# A nanobody at the strand and helix surface of a plasmid stabilization protein

A phenylalanine on a short strand marked the site, lying beside helices that mixed leucines with charged side chains. The target was a plasmid stabilization protein from unclassified Elusimicrobiota, and the binder was a nanobody of 114 residues. All structures and binding outcomes were computed estimates, and none was tested by experiment.

Target sequence: MPSRGLFFSPRSRRDLKALSRRDQEAILSDIESLASGAGLPAPPKVRKLKNVPNLHRLRTGDYRTIFRLTPGGIFILRVVPRKEFERALSRLWT

Starting nanobody: QVQLVESGGGLVQVGGSLRLSCVVSGSIDSFLKMGWYRQAPGKRREMVADIFIVGFTKYAGSVKGRFTISRDNAKKTSYLQMNNVKPEDTGVYYCRLFNGSSYWGQGTQVTVSS

Predicted structure:
Amino acid sequence: MPSRGLFFSPRSRRDLKALSRRDQEAILSDIESLASGAGLPAPPKVRKLKNVPNLHRLRTGDYRTIFRLTPGGIFILRVVPRKEFERALSRLWT
Amino acid sequence: QVQLVESGGGLVQVGGSLRLSCVVSGSIDSFLKMGWYRQAPGKRREMVADIFIVGFTKYAGSVKGRFTISRDNAKKTSYLQMNNVKPEDTGVYYCRLFNGSSYWGQGTQVTVSS
């Protein structure tokens, strides 16, 4: 099964760099699995976001990775704590 | 398209050091990680070290403290510094780049002699 391409926004790279080693490891491992898999994991691990085309969020413990799924690949947009998720999502909409 | 070319393999004495290099050529916009894998005869290819896009590194337990992975983004190059090598480090070392797909080099032989 062909894998999808994987791309990181400049902001997502900054988000990741600010995390502890333990959190980086968990999140990067989940992103690797996401990119290697034939399909998206089921809820609650991955959810498609309502009212926003092709946006999803990946849950890793207390963190949420916001990504866009397109025919061209998986675009990682943000990695934020759960409590910052709605704020981060609203800024992507605009 | 994307090519990975390893260099630096060869014969090294037990306890010695060797540095492997992997140069990425071709178009690649982003990736999750680069890494080094090795395969001894009759064994499965195993992860040796990974370096992720933000600099986070992981090592196999058998090489931790002896090997160091690094990268030079300007040169699109990953390095594996192998120190205090042991006979069990003998094998073909492959460079890997992962961006949703895996890209592999052709491999470079490392032989540790006593």

Numbering ran sequentially along each chain, without an antibody scheme. In the starting model, the nanobody's CDR1 loop lay against that phenylalanine, target F8. CDR2 reached helical target residues from R13 to L28, and CDR3 met target S3, L6, E32 and A35. Each round altered the parent sequence, meaning the best design up to that point.

## Round 1: G100V

Within the binder, the G100V substitution decreased the predicted affinity for the target. This CDR3 glycine had made a backbone hydrogen bond to target S3. Valine instead rested against target R4, G5 and L6, and the backbone bond between binder N99 and target L6 disappeared. A branched side chain may have distorted a loop that relied on glycine's flexibility. Glycine was retained.

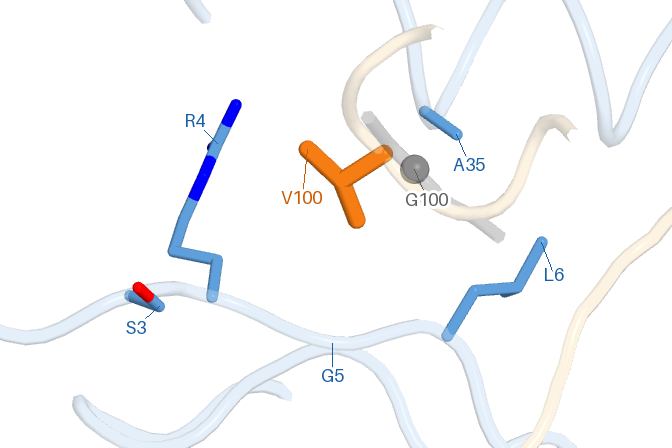
G100V, with the old residue in gray, the new one in orange, and target S3, R4, G5 and L6 in blue. Only one of the repeated predictions is pictured each time, with dashes for its possible hydrogen bonds; the description keeps to bonds found in a majority of the models.

## Round 2: K58Y

The K58Y mutant looked like a large step backward in the prediction. Lysine, in CDR2, had formed a salt bridge with target E25. With tyrosine the nanobody could not be placed reliably, so it was unclear whether the missing lysine or the added ring was responsible. The parent sequence stood.

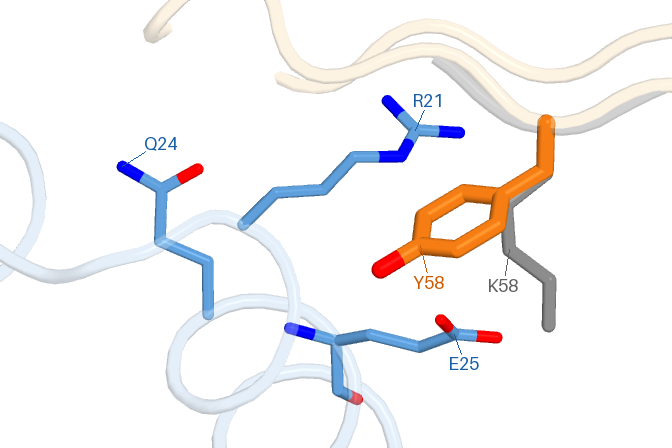
K58Y laid onto the parent's pose, near target R21, Q24 and E25.

## Round 3: S30A, F31Y, F52L, G100A

With S30A, F31Y, F52L and G100A in place, the binder was expected to bind far worse, and it adopted a different pose. Binder S30 had touched target F7 and hydrogen-bonded to the backbone of F8, whereas alanine, lacking a hydroxyl, only grazed target E32 and A35. Binder position 31 moved from skimming target F8 to skimming E32, and position 100 lost its bond to target S3. The new leucine kept target L28 and added R21. No single substitution could be blamed, and all were discarded.

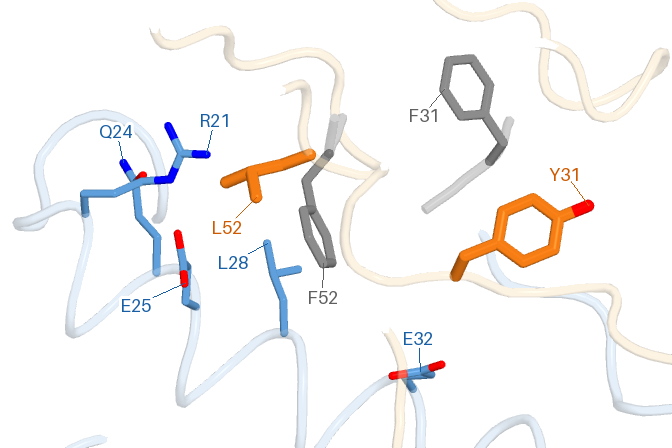
F52L and F31Y with target R21, Q24, E25, L28 and E32.

## Round 4: D29G, V54I, F56Y, F98I

Together, D29G, V54I, F56Y and F98I sharply decreased the computed affinity. In CDR2, I54 exchanged target R13 for Q24 and L28, while Y56 gained a hydrogen bond to target E25 but left L28. In CDR3, the smaller I98 lost target A35, and G29 in CDR1 scarcely reached the strand. Binder T57 lost its backbone bond to target R21, and the bonds to target L6 were rearranged. The new contacts apparently did not repay these disturbances, and the parent sequence was kept.

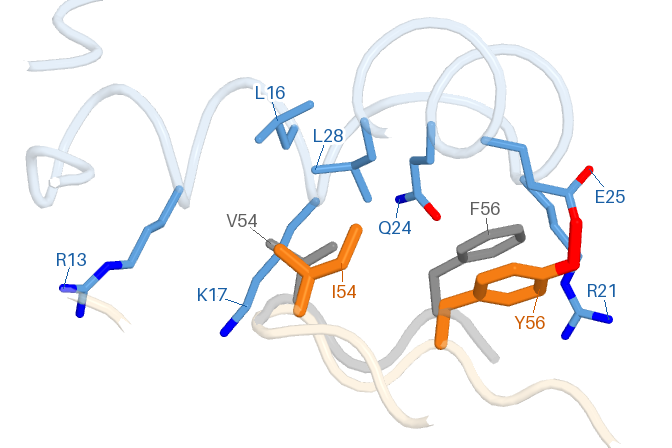
V54I and F56Y among target R13, L16, R21, Q24, E25 and L28.

## Round 5: L32R, F52Y, V54A, K58L

The mutant combining L32R, F52Y, V54A and K58L was modelled as a severe setback, with no dependable bound arrangement. Binder L32 had lain against target L6, F8 and E32, binder F52 against target L28, and binder V54 against target R13, L16 and K17. Placing a charge in the largely nonpolar first patch, trimming the valine and removing the lysine opposite target E25 could each have contributed. None was carried forward.

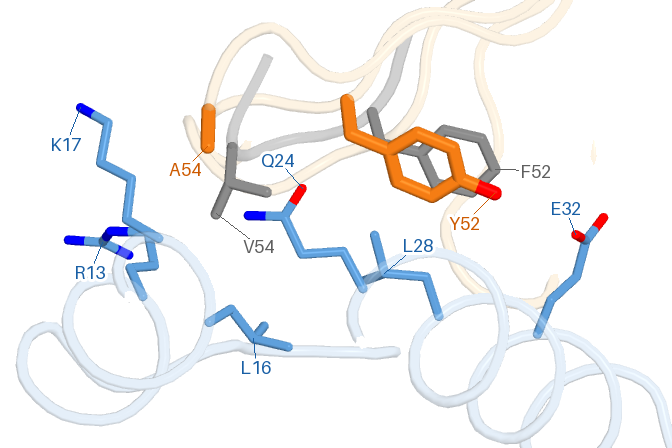
V54A and F52Y laid onto the parent's pose, near target R13, L16, K17 and L28.

## Round 6: F56L

With F56L in place, the binder was predicted to bind better. The CDR2 phenylalanine had leaned on target R21, E25 and L28. Leucine kept the first two and met Q24 in place of L28. A smaller aliphatic group may have fitted more easily among the carbon stems of these long polar side chains. The salt bridge from binder K58 to target E25 vanished, suggesting that its loss alone did not explain round 2. F56L entered the parent sequence.

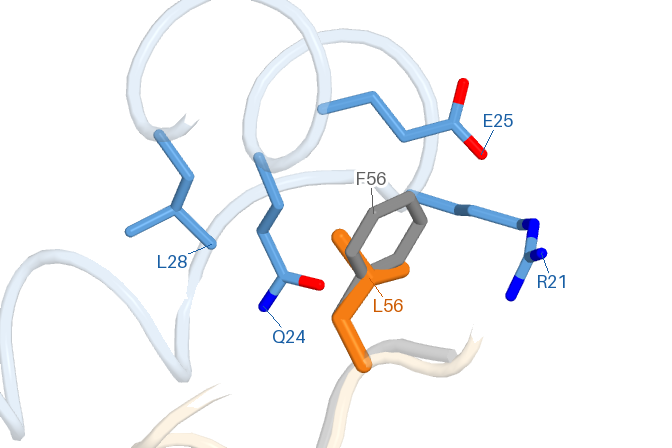
F56L beside target R21, Q24, E25 and L28.

## Round 7: L32Q

The L32Q substitution in CDR1 greatly reduced the modelled affinity. Glutamine still touched target L6 and F8 but no longer E32. Elsewhere, binder F98 lost target A35, and binder N99 traded its backbone pairing with target L6 for another hydrogen bond to that residue. An amide was probably costly to bury against two hydrophobic side chains. Leucine stayed.

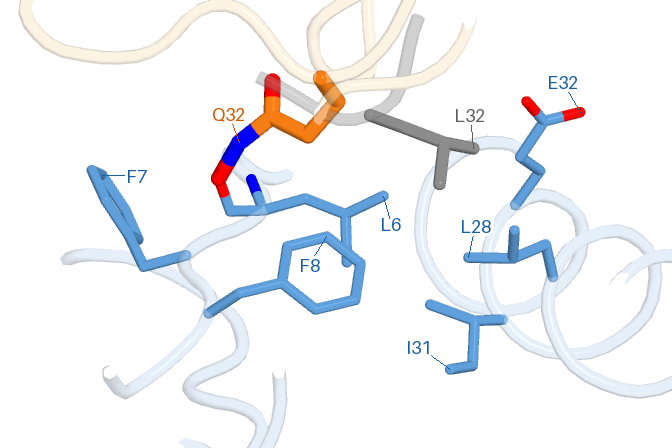
L32Q beside target L6, F8, L28, I31 and E32.

## Round 8: L32F

The L32F mutant looked like an improvement in predicted binding. Phenylalanine preserved leucine's contacts with target L6, F8 and E32 and extended to L28 and I31, while binder L56 also reached target L28. The ring appeared to fill a hydrophobic recess between strand and helix more completely. L32F joined F56L in the parent sequence.

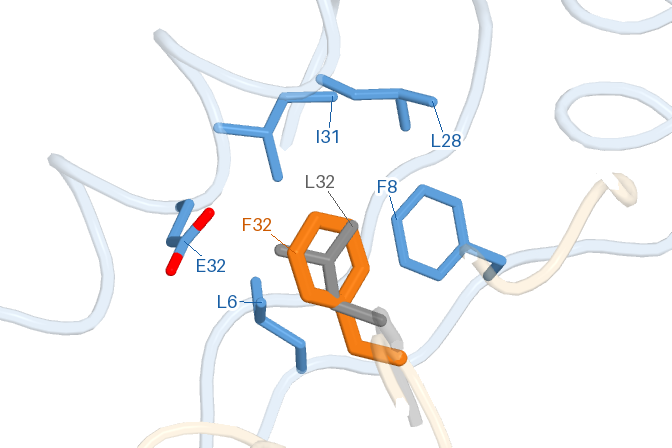
L32F among target L6, F8, L28, I31 and E32.

## Round 9: S101L

Carrying S101L, the binder was expected to bind about as well as before. The CDR3 serine had hydrogen-bonded to target S3, whereas leucine merely brushed target R4. That bond seemed to be worth little, as often happens where water can take a partner's place. The parent sequence kept serine.

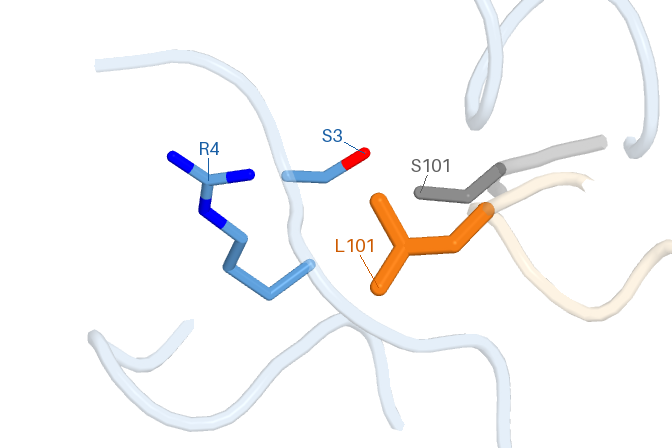
S101L near target S3 and R4.

## Round 10: F52Y

The F52Y substitution left the computed affinity essentially unaltered. Either ring at this CDR2 position lay against target L28, and the added hydroxyl found no steady partner. The shared aromatic surface presumably did the work, and phenylalanine was retained.

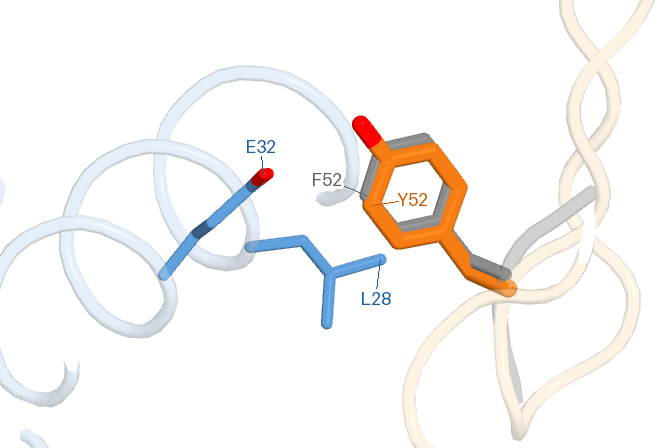
F52Y beside target L28 and E32.

## Round 11: F32W

In the prediction, the F32W mutant was a long step backward. Tryptophan held target L6, F8 and E32 but lost L28 and I31, and binder F98 came away from target A35. The larger ring thus reached less of the recess, probably because it was too bulky to seat as phenylalanine had. The substitution was dropped.

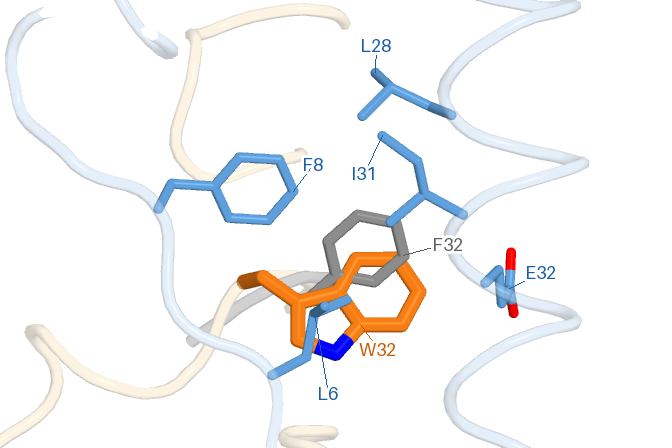
F32W with target L6, F8, L28, I31 and E32.

## Round 12: V54I

With V54I in place, predicted binding was about the same. In this parent, the CDR2 valine touched target L16 and K17, and isoleucine added R13, Q24 and L28. The contacts did not explain why the wider reach brought no benefit. Valine remained.

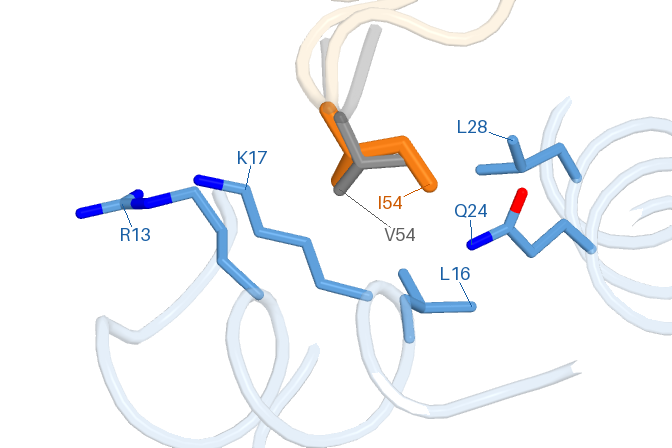
V54I among target R13, L16, K17, Q24 and L28.

## Round 13: F32L, F52Y, N99D, S101R

The combination of F32L, F52Y, N99D and S101R lowered the expected affinity. Leucine at binder position 32 gave up target L28 and I31, and binder L56 also lost target L28, undoing the gains of round 8. Binder Y52 kept its packing, D99 preserved the backbone bond to target L6, and R101 only skimmed target S3. The loss of phenylalanine at position 32 was a likely contributor, though this round did not isolate it. The parent sequence was unchanged.

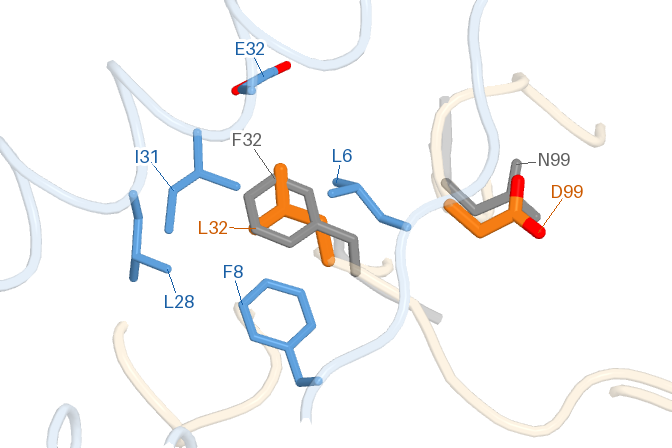
F32L and N99D with target L6, F8, L28, I31 and E32.

## Round 14: I53Q, V54R, F98R, S101Q

The mutant bearing I53Q, V54R, F98R and S101Q looked far poorer in the modelling, which settled on no trustworthy complex. Binder I53 had covered target F8 and R13, V54 had met target L16 and K17, and F98 had rested on target E32 and A35. Making all three polar or charged probably stripped away useful nonpolar surface. The serine that bonded to target S3 was also removed. The set was rejected.

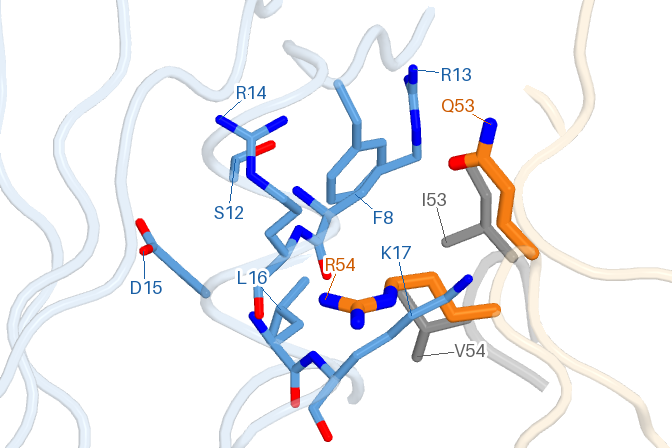
V54R and I53Q laid onto the parent's pose, near target F8, R13, L16 and K17.

## Round 15: S30T, F32R, F52Y, V54D

Given S30T, F32R, F52Y and V54D, the binder was predicted to bind much more weakly, and its position on the target became uncertain. Charges replaced both the ring in the hydrophobic recess and the valine beside target L16, and either could have been costly to shield from water. Threonine also added a branch where binder S30 had bonded to the backbone of target L6. Their separate effects were unresolved, and the parent sequence stood.

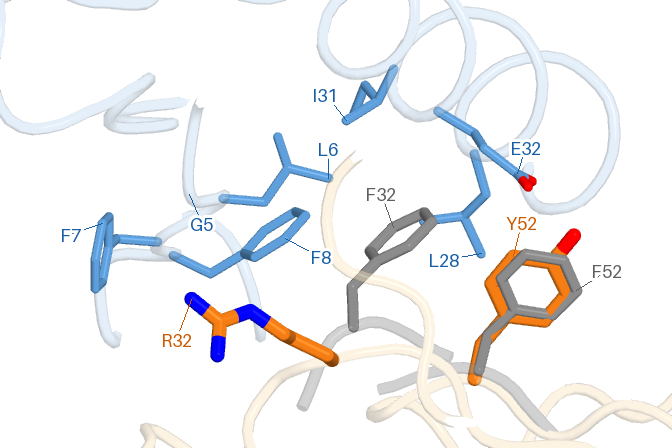
F32R and F52Y laid onto the parent's pose, near target L6, F8, L28, I31 and E32.

## Round 16: D29P, V54T, S101L, S102D

Together, D29P, V54T, S101L and S102D increased the predicted affinity. In CDR1, aspartate had hardly reached target F7, whereas proline settled against G5 and F7. In CDR2, threonine, close to valine in shape, kept target L16, left K17 and hydrogen-bonded to Q24. In CDR3, L101 exchanged the serine's hydrogen bond for packing against target S3 and G5, while position 102 made no lasting contact before or after. Binder S30 also shifted from target F7 to F8.

Fuller coverage of the strand and the new polar bond were both plausible causes. S101L alone had made little difference, and the credit belonged to the group. All four entered the parent sequence.

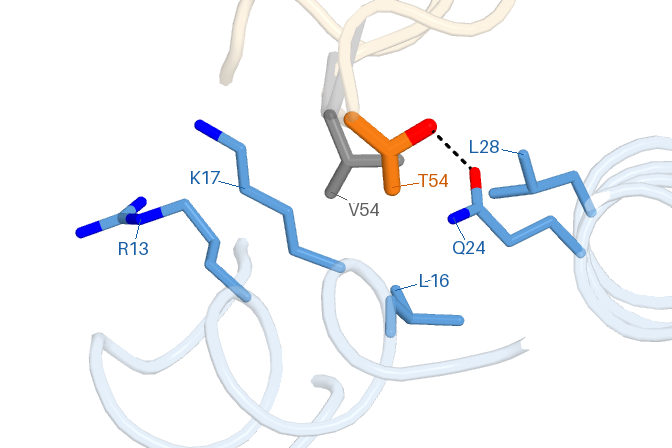
V54T among target R13, L16, K17, Q24 and L28.

## Round 17: P29D, F32L, F52Y, L101R

The mutant with P29D, F32L, F52Y and L101R amounted to a large retreat in computed binding. Binder D29 lost proline's hold on target G5 and F7, L32 fell short of target I31, and R101 only grazed target S3, R4 and G5. Binder Y52 stayed on target L28. A new salt bridge between binder R96 and target E32 apparently could not offset the thinner packing. None of the substitutions was kept.

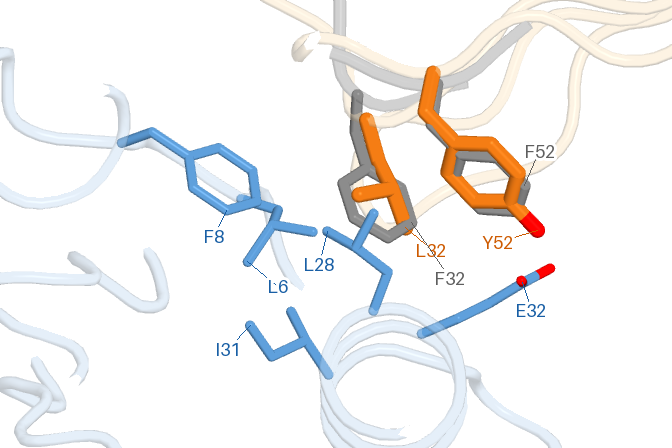
F32L and F52Y with target L6, F8, L28, I31 and E32.

## Round 18: I53R, T54F, L56I, N99Q

With I53R, T54F, L56I and N99Q in place, the binder was expected to bind far worse, and no reliable placement emerged. Judged from the parent's geometry, arginine brought a positive charge near target R13, and phenylalanine replaced the small partner of target Q24 with a bulky ring. Isoleucine altered the branching against the helix, and glutamine changed the residue paired with target L6. Repulsion or crowding was plausible but unproven, and the parent sequence was retained.

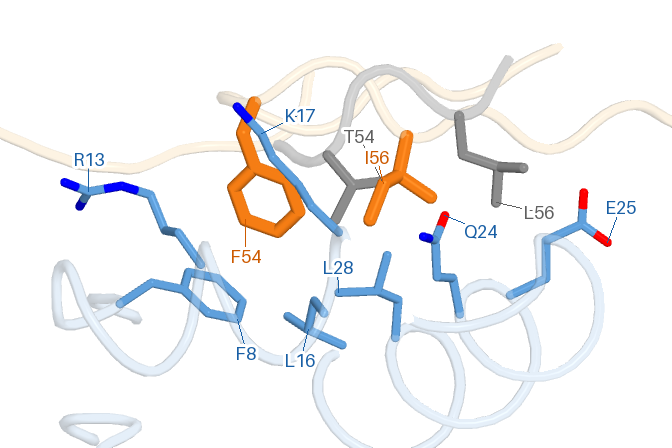
T54F and L56I laid onto the parent's pose, near target L16, K17, Q24, E25 and L28.

## The resulting design

The best design came from round 16 and was predicted to bind far better than the start. It carried D29P, L32F, V54T, F56L, S101L and S102D, and its interface was modelled with confidence.

Final nanobody: QVQLVESGGGLVQVGGSLRLSCVVSGSIPSFFKMGWYRQAPGKRREMVADIFITGLTKYAGSVKGRFTISRDNAKKTSYLQMNNVKPEDTGVYYCRLFNGLDYWGQGTQVTVSS

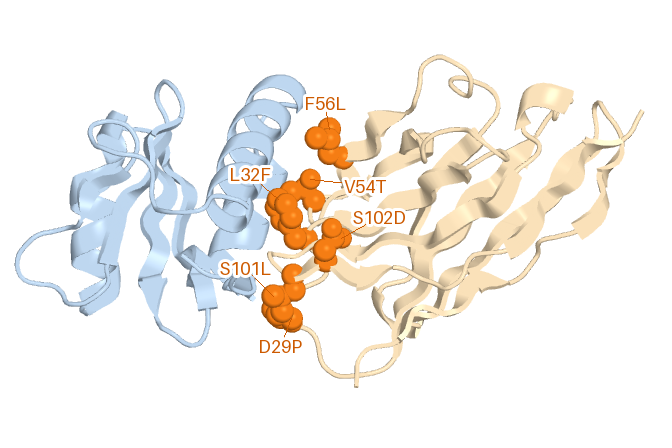
The whole final complex, with the target in pale blue, the binder in pale orange, and side chains that differ from the start as orange spheres.

## What the target asked of a binder

The predictions most clearly favored phenylalanine at binder position 32, spanning target L6, F8, L28, I31 and E32. Leucine served less well, and glutamine and tryptophan far less well, which pointed to a hydrophobic recess of limited size. Along the helices, they favored leucine over phenylalanine at binder position 56 and accepted phenylalanine or tyrosine at 52. Position 54 accommodated the β-branched valine, isoleucine and, as part of a group, threonine. Lysine at 58 was much preferred to tyrosine, although its salt bridge appeared dispensable.

Around this core, the best model retained binder I53 against target F8 and R13, binder F98 against target E32, A35 and S36, and a salt bridge from binder K33 to target E32. Binder S30 and N99 hydrogen-bonded to the backbone of target L6, flanked by the binder's nonpolar P29 and L101, whose benefit appeared only in combination with other substitutions.

The predictions argued against valine in place of binder G100, and against the combinations that put charges at binder positions 32, 53, 54 or 98. Overall, they favored nonpolar side chains sized to the available space, with backbone pairing to the target's strand left intact.